The starting design was a 74-residue minibinder set against a META domain-containing protein from Burkholderia multivorans. Its second and third helices lay against a helical stretch of the target, and its tail paired with a target strand.

Target sequence: SGKSHADRSAARYAAFAVGHAVQLLDDTSWELTRWQNADGTPRTIPHGDNGEPIKLQLSTQSGVRHASGFSGCNRYMGPYNVKNGLLSFGPLAGTRMACPNTLGGQLERAYLDALAHIAKTGVLMRAPQQLQIVTEAGDTLTFTRRGQ

Starting design: MSEEEKIKKLLKEVEEVIQRLAKEHNLDENEIAYLRKLAREGAEFLRGVDLETSKRLIVENIKKIVRNGFTVWL

The two are predicted to dock like this:
């Protein structure tokens, strides 16, 4: 198009700003602190005295984007990617212990299924920083930033 | 002026805006660091764009982020 110099610069900068926001996820660590079901009701999750929190770590230290964490009973790991602002995970593998009598063990399959079906990703940069994942089913998982 | 001189001047002017916004909105250390990073990377990205246009684009984006409470939907 015959856009002015200012319009072209604005368009270039807007694309940059999207790319910069994507960098907010690399080399970060998160703890799940809220899970809202699609119907708006809160889901009970492990935290405090209630069990070891579900965790998500996103790392580039190995030279590739590698996720790892705790899914409620087991540790898990696998690749992640961020395309057009959407966080996605490749196949996630993990240990295979059974924890039928803990909240984390009961949630684990649902948590890993949620990570496989991400519809939207958002980051709140004001401290404490938060990562929000909205699933295709309409659940909202909110993580709080931990460590550096 | 050279591109390096432009970038230096641009970042000084944007820093003044960041400091003013930090006082007005009680921004914390993480928020200020994010704005500074955005400014540095934005200035580098806008090589070849005149100083006044570069400043406007960076400052407008920073003000928008502050107004939105640092929530960024991707």
């Amino acid at each position: 198009s015959g856009k002015s110099h200012a319009d072209r610069s604005a368009a270039r900068y807007a694309a940059f700003a999207v790319g910069h926001a994507v960098q907010l996820l690399d080399d970060t660590s998160w703890e799940l602190t809220r899970w809202q079901n699609a119907d708006g009701t809160p889901r009970t999750i492990p935290h405090g005295d209630n069990g070891e929190p579900i965790k998500l770590q996103l790392s580039t230290q190995s030279g590739v984007r590698h996720a790892s964490g705790f899914s409620g009973c087991n540790r898990y790991m696998g690749p992640y990617n961020v395309k057009n602002g959407l966080l996605s995970f490749g196949p996630l593998a993990g240990t295979r212990m059974a924890c039928p009598n803990t909240l984390g063990g009961q949630l684990e399959r649902a948590y890993l299924d949620a990570l496989a079906h991400i519809a939207k990703t958002g980051v709140l940069m004001r401290a404490p920083q938060q990562l929000q994942i909205v699933t295709e089913a309409g659940d909202t998982l909110t993580f709080t930033r931990r460590g550096q | 002026m050279s591109e390096e001189e432009k970038i230096k001047k641009l970042l000084k002017e944007v820093e003044e805006v960041i400091q003013r916004l930090a006082k007005e909105h009680n921004l914390d250390e993480n928020e200020i660091a994010y704005l500074r990073k955005l400014a540095r990377e934005g200035a580098e990205f806008l090589r070849g764009v005149d100083l006044e246009t570069s400043k406007r684009l960076i400052v407008e984006n920073i003000k928008k982020i502050v107004r939105n409470g640092f929530t960024v939907w991707l």

The binder's Phe45, Leu46, Leu57, Ile58 and Asn61 gathered around target Tyr13, while its Tyr34, Leu38 and Glu41 met target His20. Binder Glu31 formed a salt bridge with target Arg126. In the tail, Phe70, Val72 and Leu74 made backbone hydrogen bonds to target Met125, Val123 and Thr121, respectively. Every structure and change in binding described here was computed, not measured. Each mutant was made from the template, meaning the best design up to that point.

The first mutant had tryptophan in place of Thr71, and predicted affinity held steady. On the binder's strand, threonine had only grazed target Val123 and Leu124, whereas the indole lay against both, as well as Gly122, Gln130 and Gln132. Binder Glu41 meanwhile lost its packing against target His20, which may have offset the added surface. Threonine stayed.

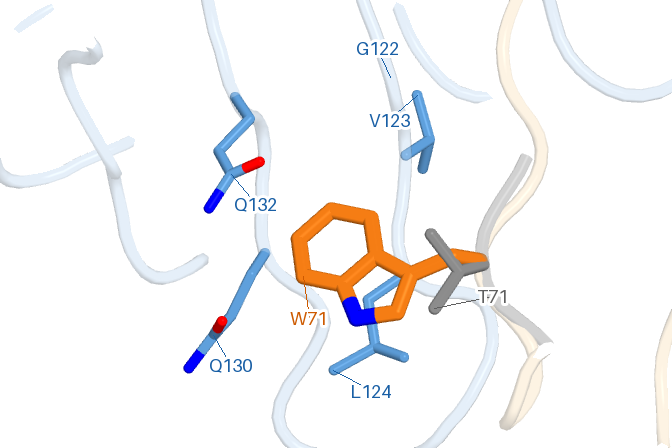
Tryptophan (orange) in place of Thr71 (gray), with target Gly122, Val123, Leu124, Gln130 and Gln132 in blue. Throughout, dashed lines are the polar contacts of just the one model drawn; only those that persist from model to model count as bonds in the text.

With tyrosine in place of Asn61, predicted affinity fell. The asparagine, on the third helix, had rested against target Tyr13, and the mutant could not be placed reliably on the target. A large ring may have been too much for this site, though there were no trustworthy new contacts to show it.

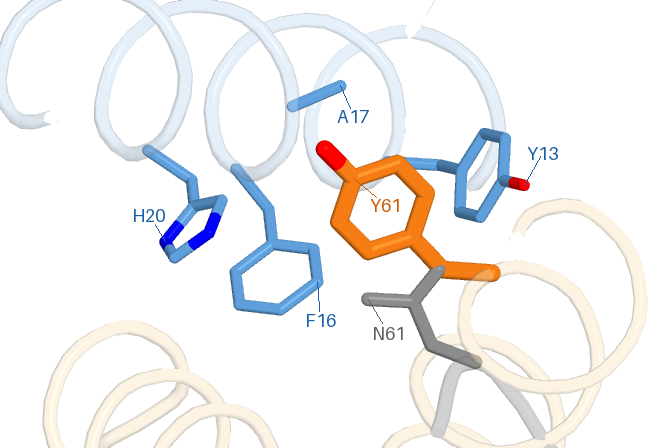
Tyrosine in place of Asn61, with target Tyr13, Phe16, Ala17 and His20.

Lysine in place of Leu46 lowered predicted affinity. Leucine had given the second helix a nonpolar contact with target Tyr13, and the lysine mutant had no dependable binding arrangement. Bringing a charge into the largely hydrophobic group around that ring was a plausible cost.

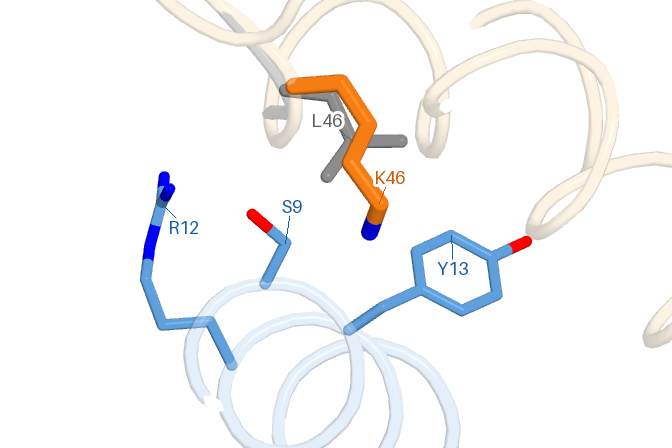
Lysine in place of Leu46, overlaid on the template's pose, with target Ser9, Arg12 and Tyr13.

Next came methionine in place of Asn61, and predicted affinity dropped. The modelled complex was too uncertain to say what became of the contact with target Tyr13. Methionine is flexible but longer than asparagine and lacks its amide, so size or polarity could have mattered.

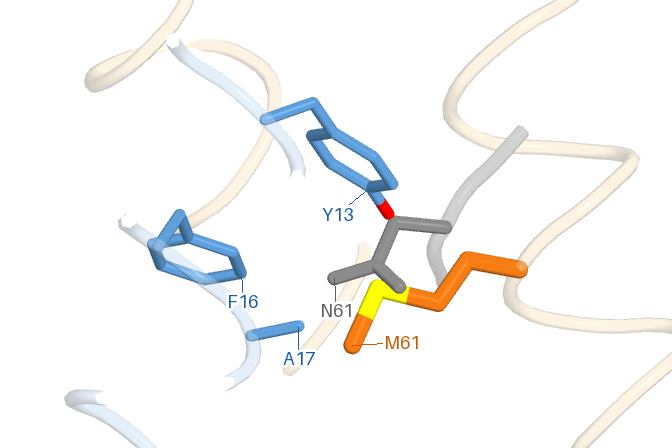
Methionine in place of Asn61, with target Tyr13, Phe16 and Ala17.

Glycine in place of Leu57 left predicted affinity about the same. This third-helix leucine had covered target Ser9, Ala10 and Tyr13, while glycine scarcely reached Tyr13, and binder Glu41 stopped packing against target His20. New contacts may have compensated: binder Leu38 gained a backbone hydrogen bond to target Tyr13, and binder Thr53 met target Ala6. The edit was not kept.

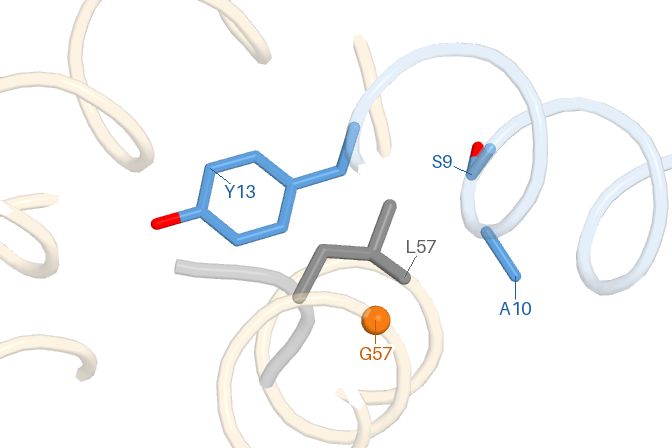
Glycine in place of Leu57, with target Ser9, Ala10 and Tyr13.

When phenylalanine was put in place of Leu38, predicted affinity fell. Leucine had leaned on target His20 from the second helix, and no convincing complex emerged for the mutant. A rigid aromatic ring perhaps fitted that space less well than a branched aliphatic chain.

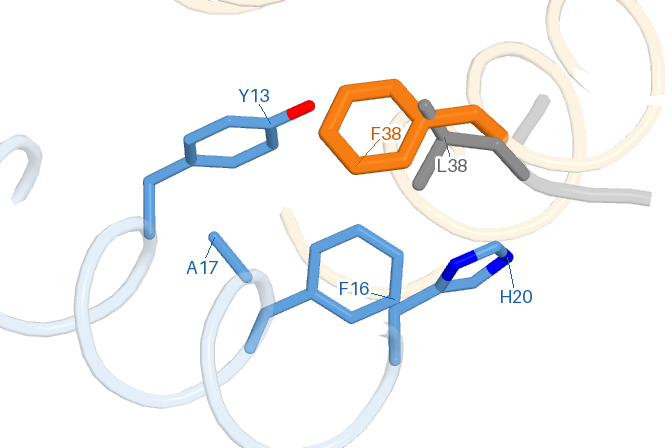
Phenylalanine in place of Leu38, with target Tyr13, Phe16, Ala17 and His20.

Serine in place of Leu74, at the binder's C terminus, made no appreciable difference to predicted affinity. Serine gave up leucine's contact with target Ala21 but still touched Gly85 and Thr121. It kept the backbone pairing with Thr121 and added a hydrogen bond to that residue's main chain. The trade of nonpolar surface for a polar bond appeared roughly even, and leucine remained.

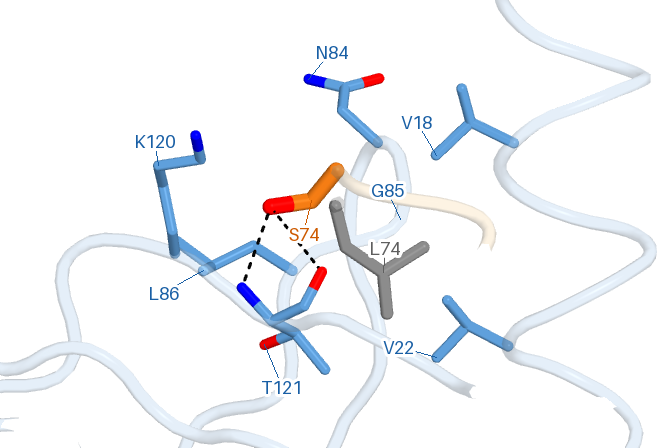
Serine in place of Leu74, with target residues including Val22, Gly85 and Thr121.

With aspartate in place of Gly69, predicted affinity was essentially unchanged. Glycine, in the loop before the binder's strand, had only brushed target Leu124 and Arg126, and aspartate formed a salt bridge with the arginine. Such pairs often repay little more than the cost of shedding water, which might explain the result. The starting design was still the template.

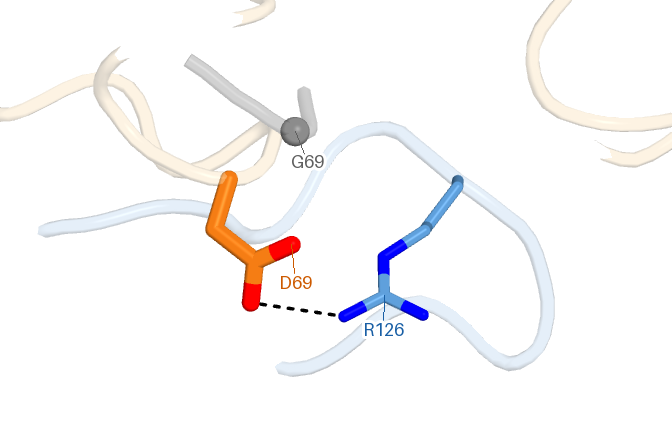
Aspartate in place of Gly69, with target Arg126.

Aspartate in place of Glu41 raised predicted affinity. From the second helix, both acids lay against target Phe16 and His20 and hydrogen-bonded to the histidine, so the contacts alone did not explain the gain. Being one methylene shorter, aspartate may have made the same bond while giving up less freedom of movement. This mutant became the template.

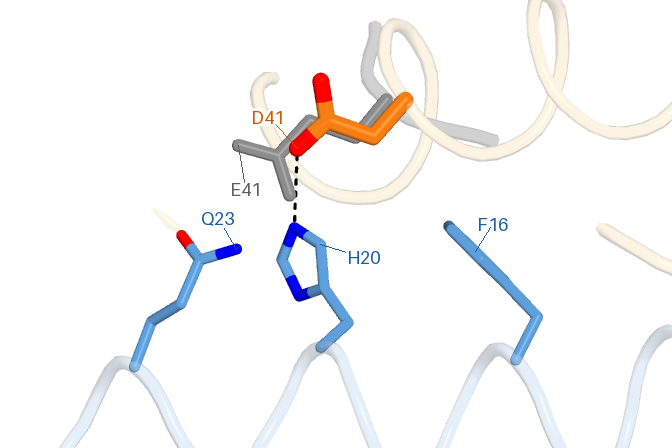
Aspartate in place of Glu41, with target Phe16, His20 and Gln23.

On the Asp41 template, leucine in place of Gly69 brought predicted affinity down. Where glycine had hardly touched target Arg126, leucine settled against target Leu24 and Val123 and paired its backbone with Val123. Binder Val72 lost its own bond to that valine, binder Phe70 lost its bond to target Met125, and binder Trp73 left target Thr121. The disturbed strand pairing seemed to outweigh new contacts from binder Asp28, Glu31 and Tyr34 to target Arg126, Met125 and His20, respectively.

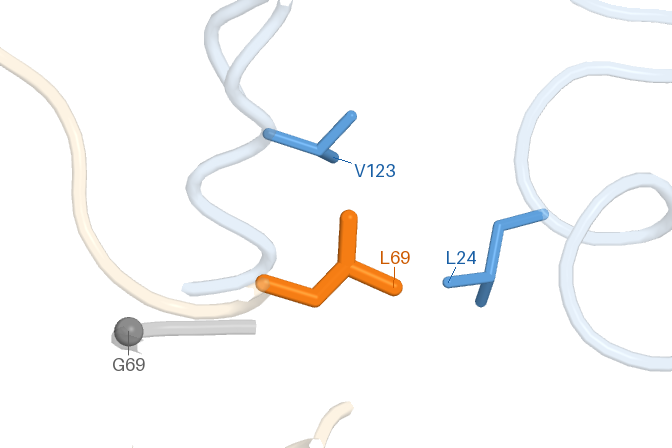
Leucine in place of Gly69, with the template overlaid on the mutant's pose beside target Leu24 and Val123.

For isoleucine in place of Phe70, predicted affinity stayed level. Either loop residue rested on target Met125 and bonded to its backbone. Elsewhere, binder Asn26 gained a backbone hydrogen bond to target Arg126, and binder Asp28 met that arginine and bonded to the backbone of target Ala127, while binder Trp73 lost touch with target Gln132. These shifts brought no net benefit, and the edit was set aside.

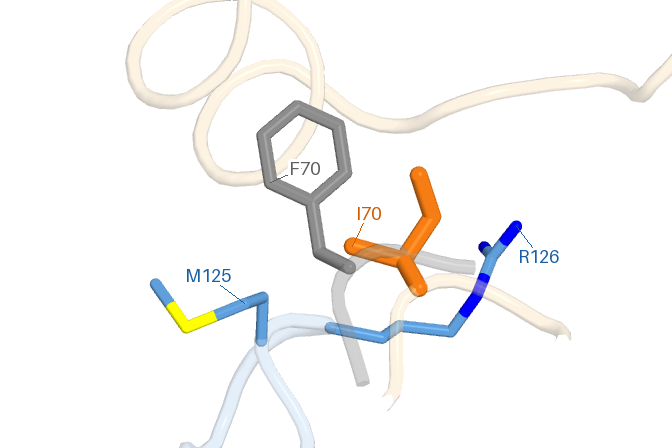
Isoleucine in place of Phe70, with target Met125 and Arg126.

With glycine in place of Phe70, predicted affinity rose sharply. The packing against target Met125 disappeared, but the backbone hydrogen bond survived. Binder Asn26 and Asp28 gained the same contacts as in the isoleucine mutant, so those alone could not account for the rise. Glycine tolerates backbone angles that other residues resist, and it may have let the loop enter the strand with less strain. The template now carried Asp41 and Gly70.

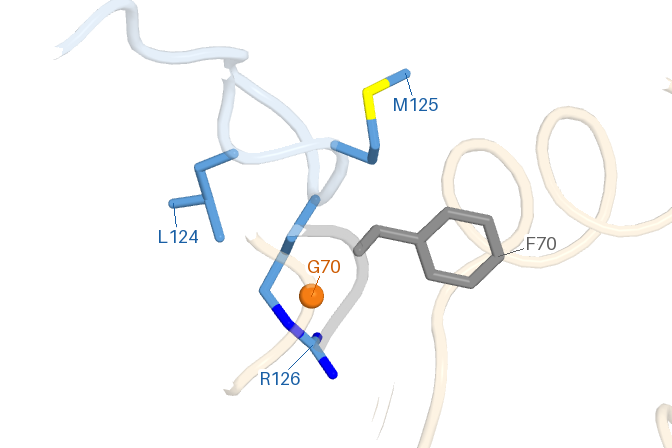
Glycine in place of Phe70, with target Leu124, Met125 and Arg126.

Histidine in place of Leu38 reduced predicted affinity. Leucine's contact with target His20 gave way to packing against target Tyr13 and Ala17 and a hydrogen bond to the tyrosine. Binder Asn61, which in this template both touched and hydrogen-bonded to Tyr13, lost those interactions. Histidine apparently displaced a useful partner, and together with the phenylalanine result it suggested that rings suited position 38 poorly.

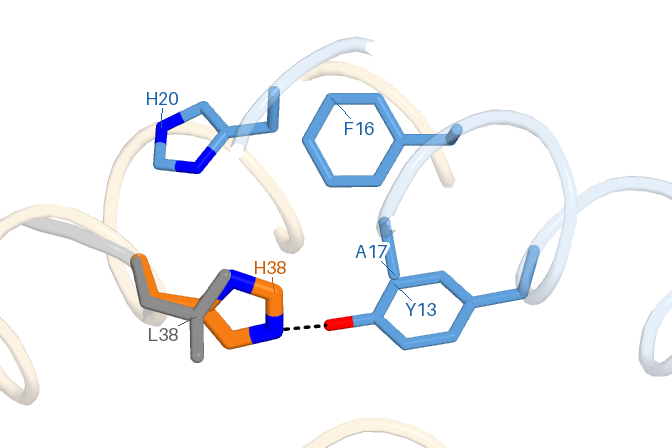
Histidine in place of Leu38, with target Tyr13, Phe16, Ala17 and His20.

The next mutant had tyrosine in place of Leu74, and its predicted affinity fell. Tyrosine kept leucine's contacts with target Ala21, Leu25, Gly85 and Thr121, reached Val22 and Val123 as well, and bonded to the Ala21 backbone. However, binder Tyr34 lost its hydrogen bond to target His20. Accommodating the ring may have shifted the binder in a way that the smaller leucine and serine did not.

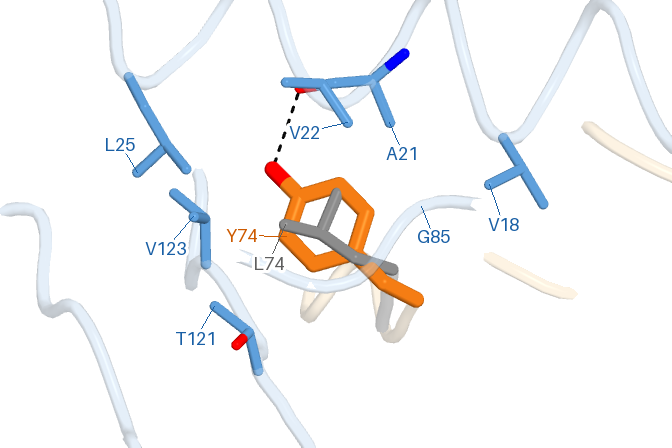
Tyrosine in place of Leu74, with target residues including Ala21, Val22, Leu25, Thr121 and Val123.

Leucine in place of Asn61 sent predicted affinity steeply down. Leucine touched target Tyr13 and Ala17 but could not supply asparagine's hydrogen bond to the tyrosine. Because the two side chains are similar in shape, this pointed to the polar amide as the important feature, consistent with the earlier losses for tyrosine and methionine.

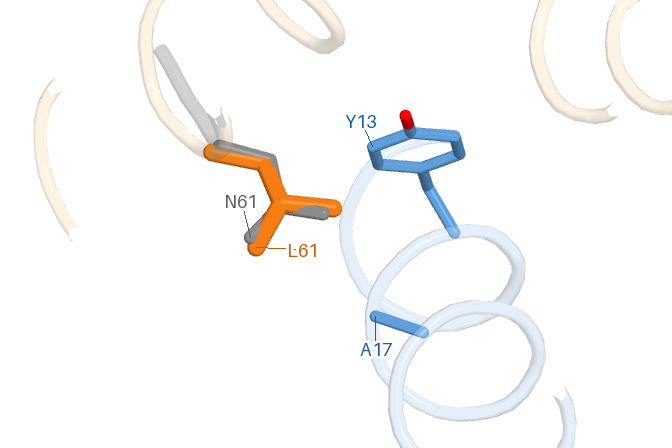
Leucine in place of Asn61, with target Tyr13 and Ala17.

With leucine in place of Gly70, predicted affinity fell a long way. The backbone bond to target Met125 persisted, although binder Tyr34 no longer hydrogen-bonded to target His20. Phenylalanine, isoleucine and leucine had now all trailed glycine here, suggesting that bulk hindered the loop's favored shape.

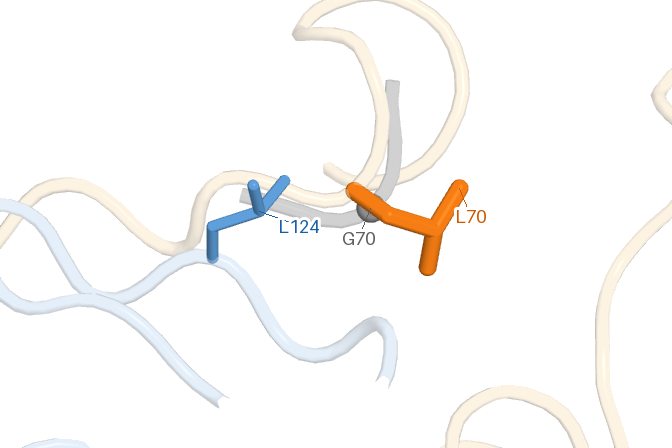
Leucine in place of Gly70, with target Leu124.

Tyrosine in place of Gly69 left predicted affinity about where it was. Like glycine, it only skimmed target Leu124, so the ring apparently found little to hold or disturb. The template was retained.

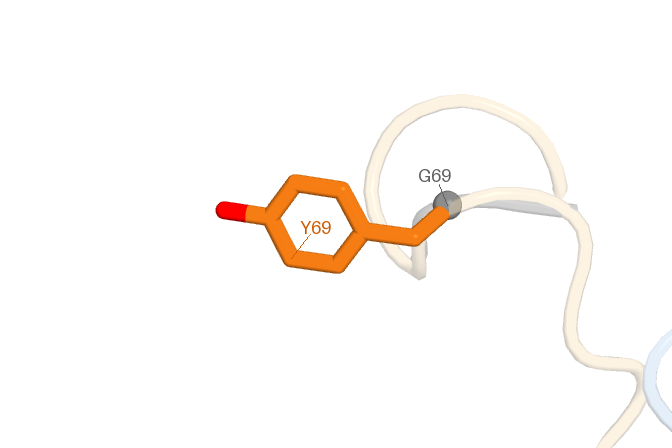
Tyrosine in place of Gly69, with no target residue near enough to be drawn.

The best design overall combined aspartate in place of Glu41 with glycine in place of Phe70, and its predicted affinity was far above that of the start.

Final design: MSEEEKIKKLLKEVEEVIQRLAKEHNLDENEIAYLRKLARDGAEFLRGVDLETSKRLIVENIKKIVRNGGTVWL

Its interface was modelled with confidence, with the helices gathered around target Tyr13 and His20 and the tail paired along the target strand.

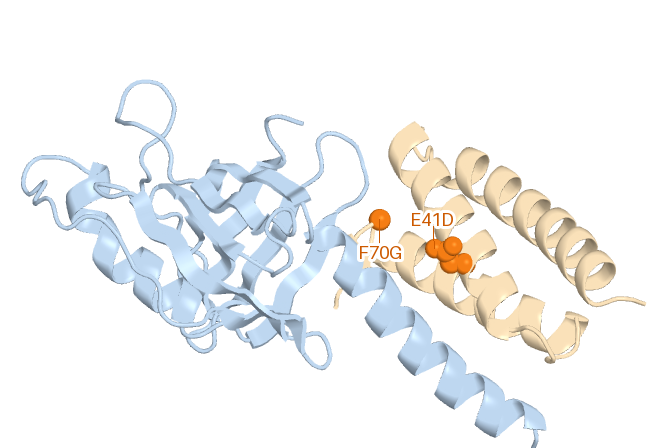
The whole final complex, with the target pale blue, the binder pale orange and the edited positions, Asp41 and Gly70, marked by orange spheres.

Around target Tyr13, the predictions favored a binder with hydrophobic side chains at 45, 46 and 58 and a small hydrogen-bonding amide at 61. At target His20 they favored the binder's Tyr34, an aliphatic Leu38 and a short acid at 41. Along the target strand they favored glycine at binder position 70 and intact backbone pairing from 70, 72 and 74, with Trp73 lying across the surface and binder Glu31 holding target Arg126 nearby. Binder positions 31, 34, 45, 58, 72 and 73 were never varied, so their roles rested on modelled contacts alone, while 57 and 71 each tolerated a drastic change in size. The edits to avoid were lysine at 46, rings at 38, loss of the amide at 61, bulk at 70, tyrosine at 74 and a leucine at 69 that disrupted the strand pairing. Added contacts alone were no guarantee of higher predicted affinity.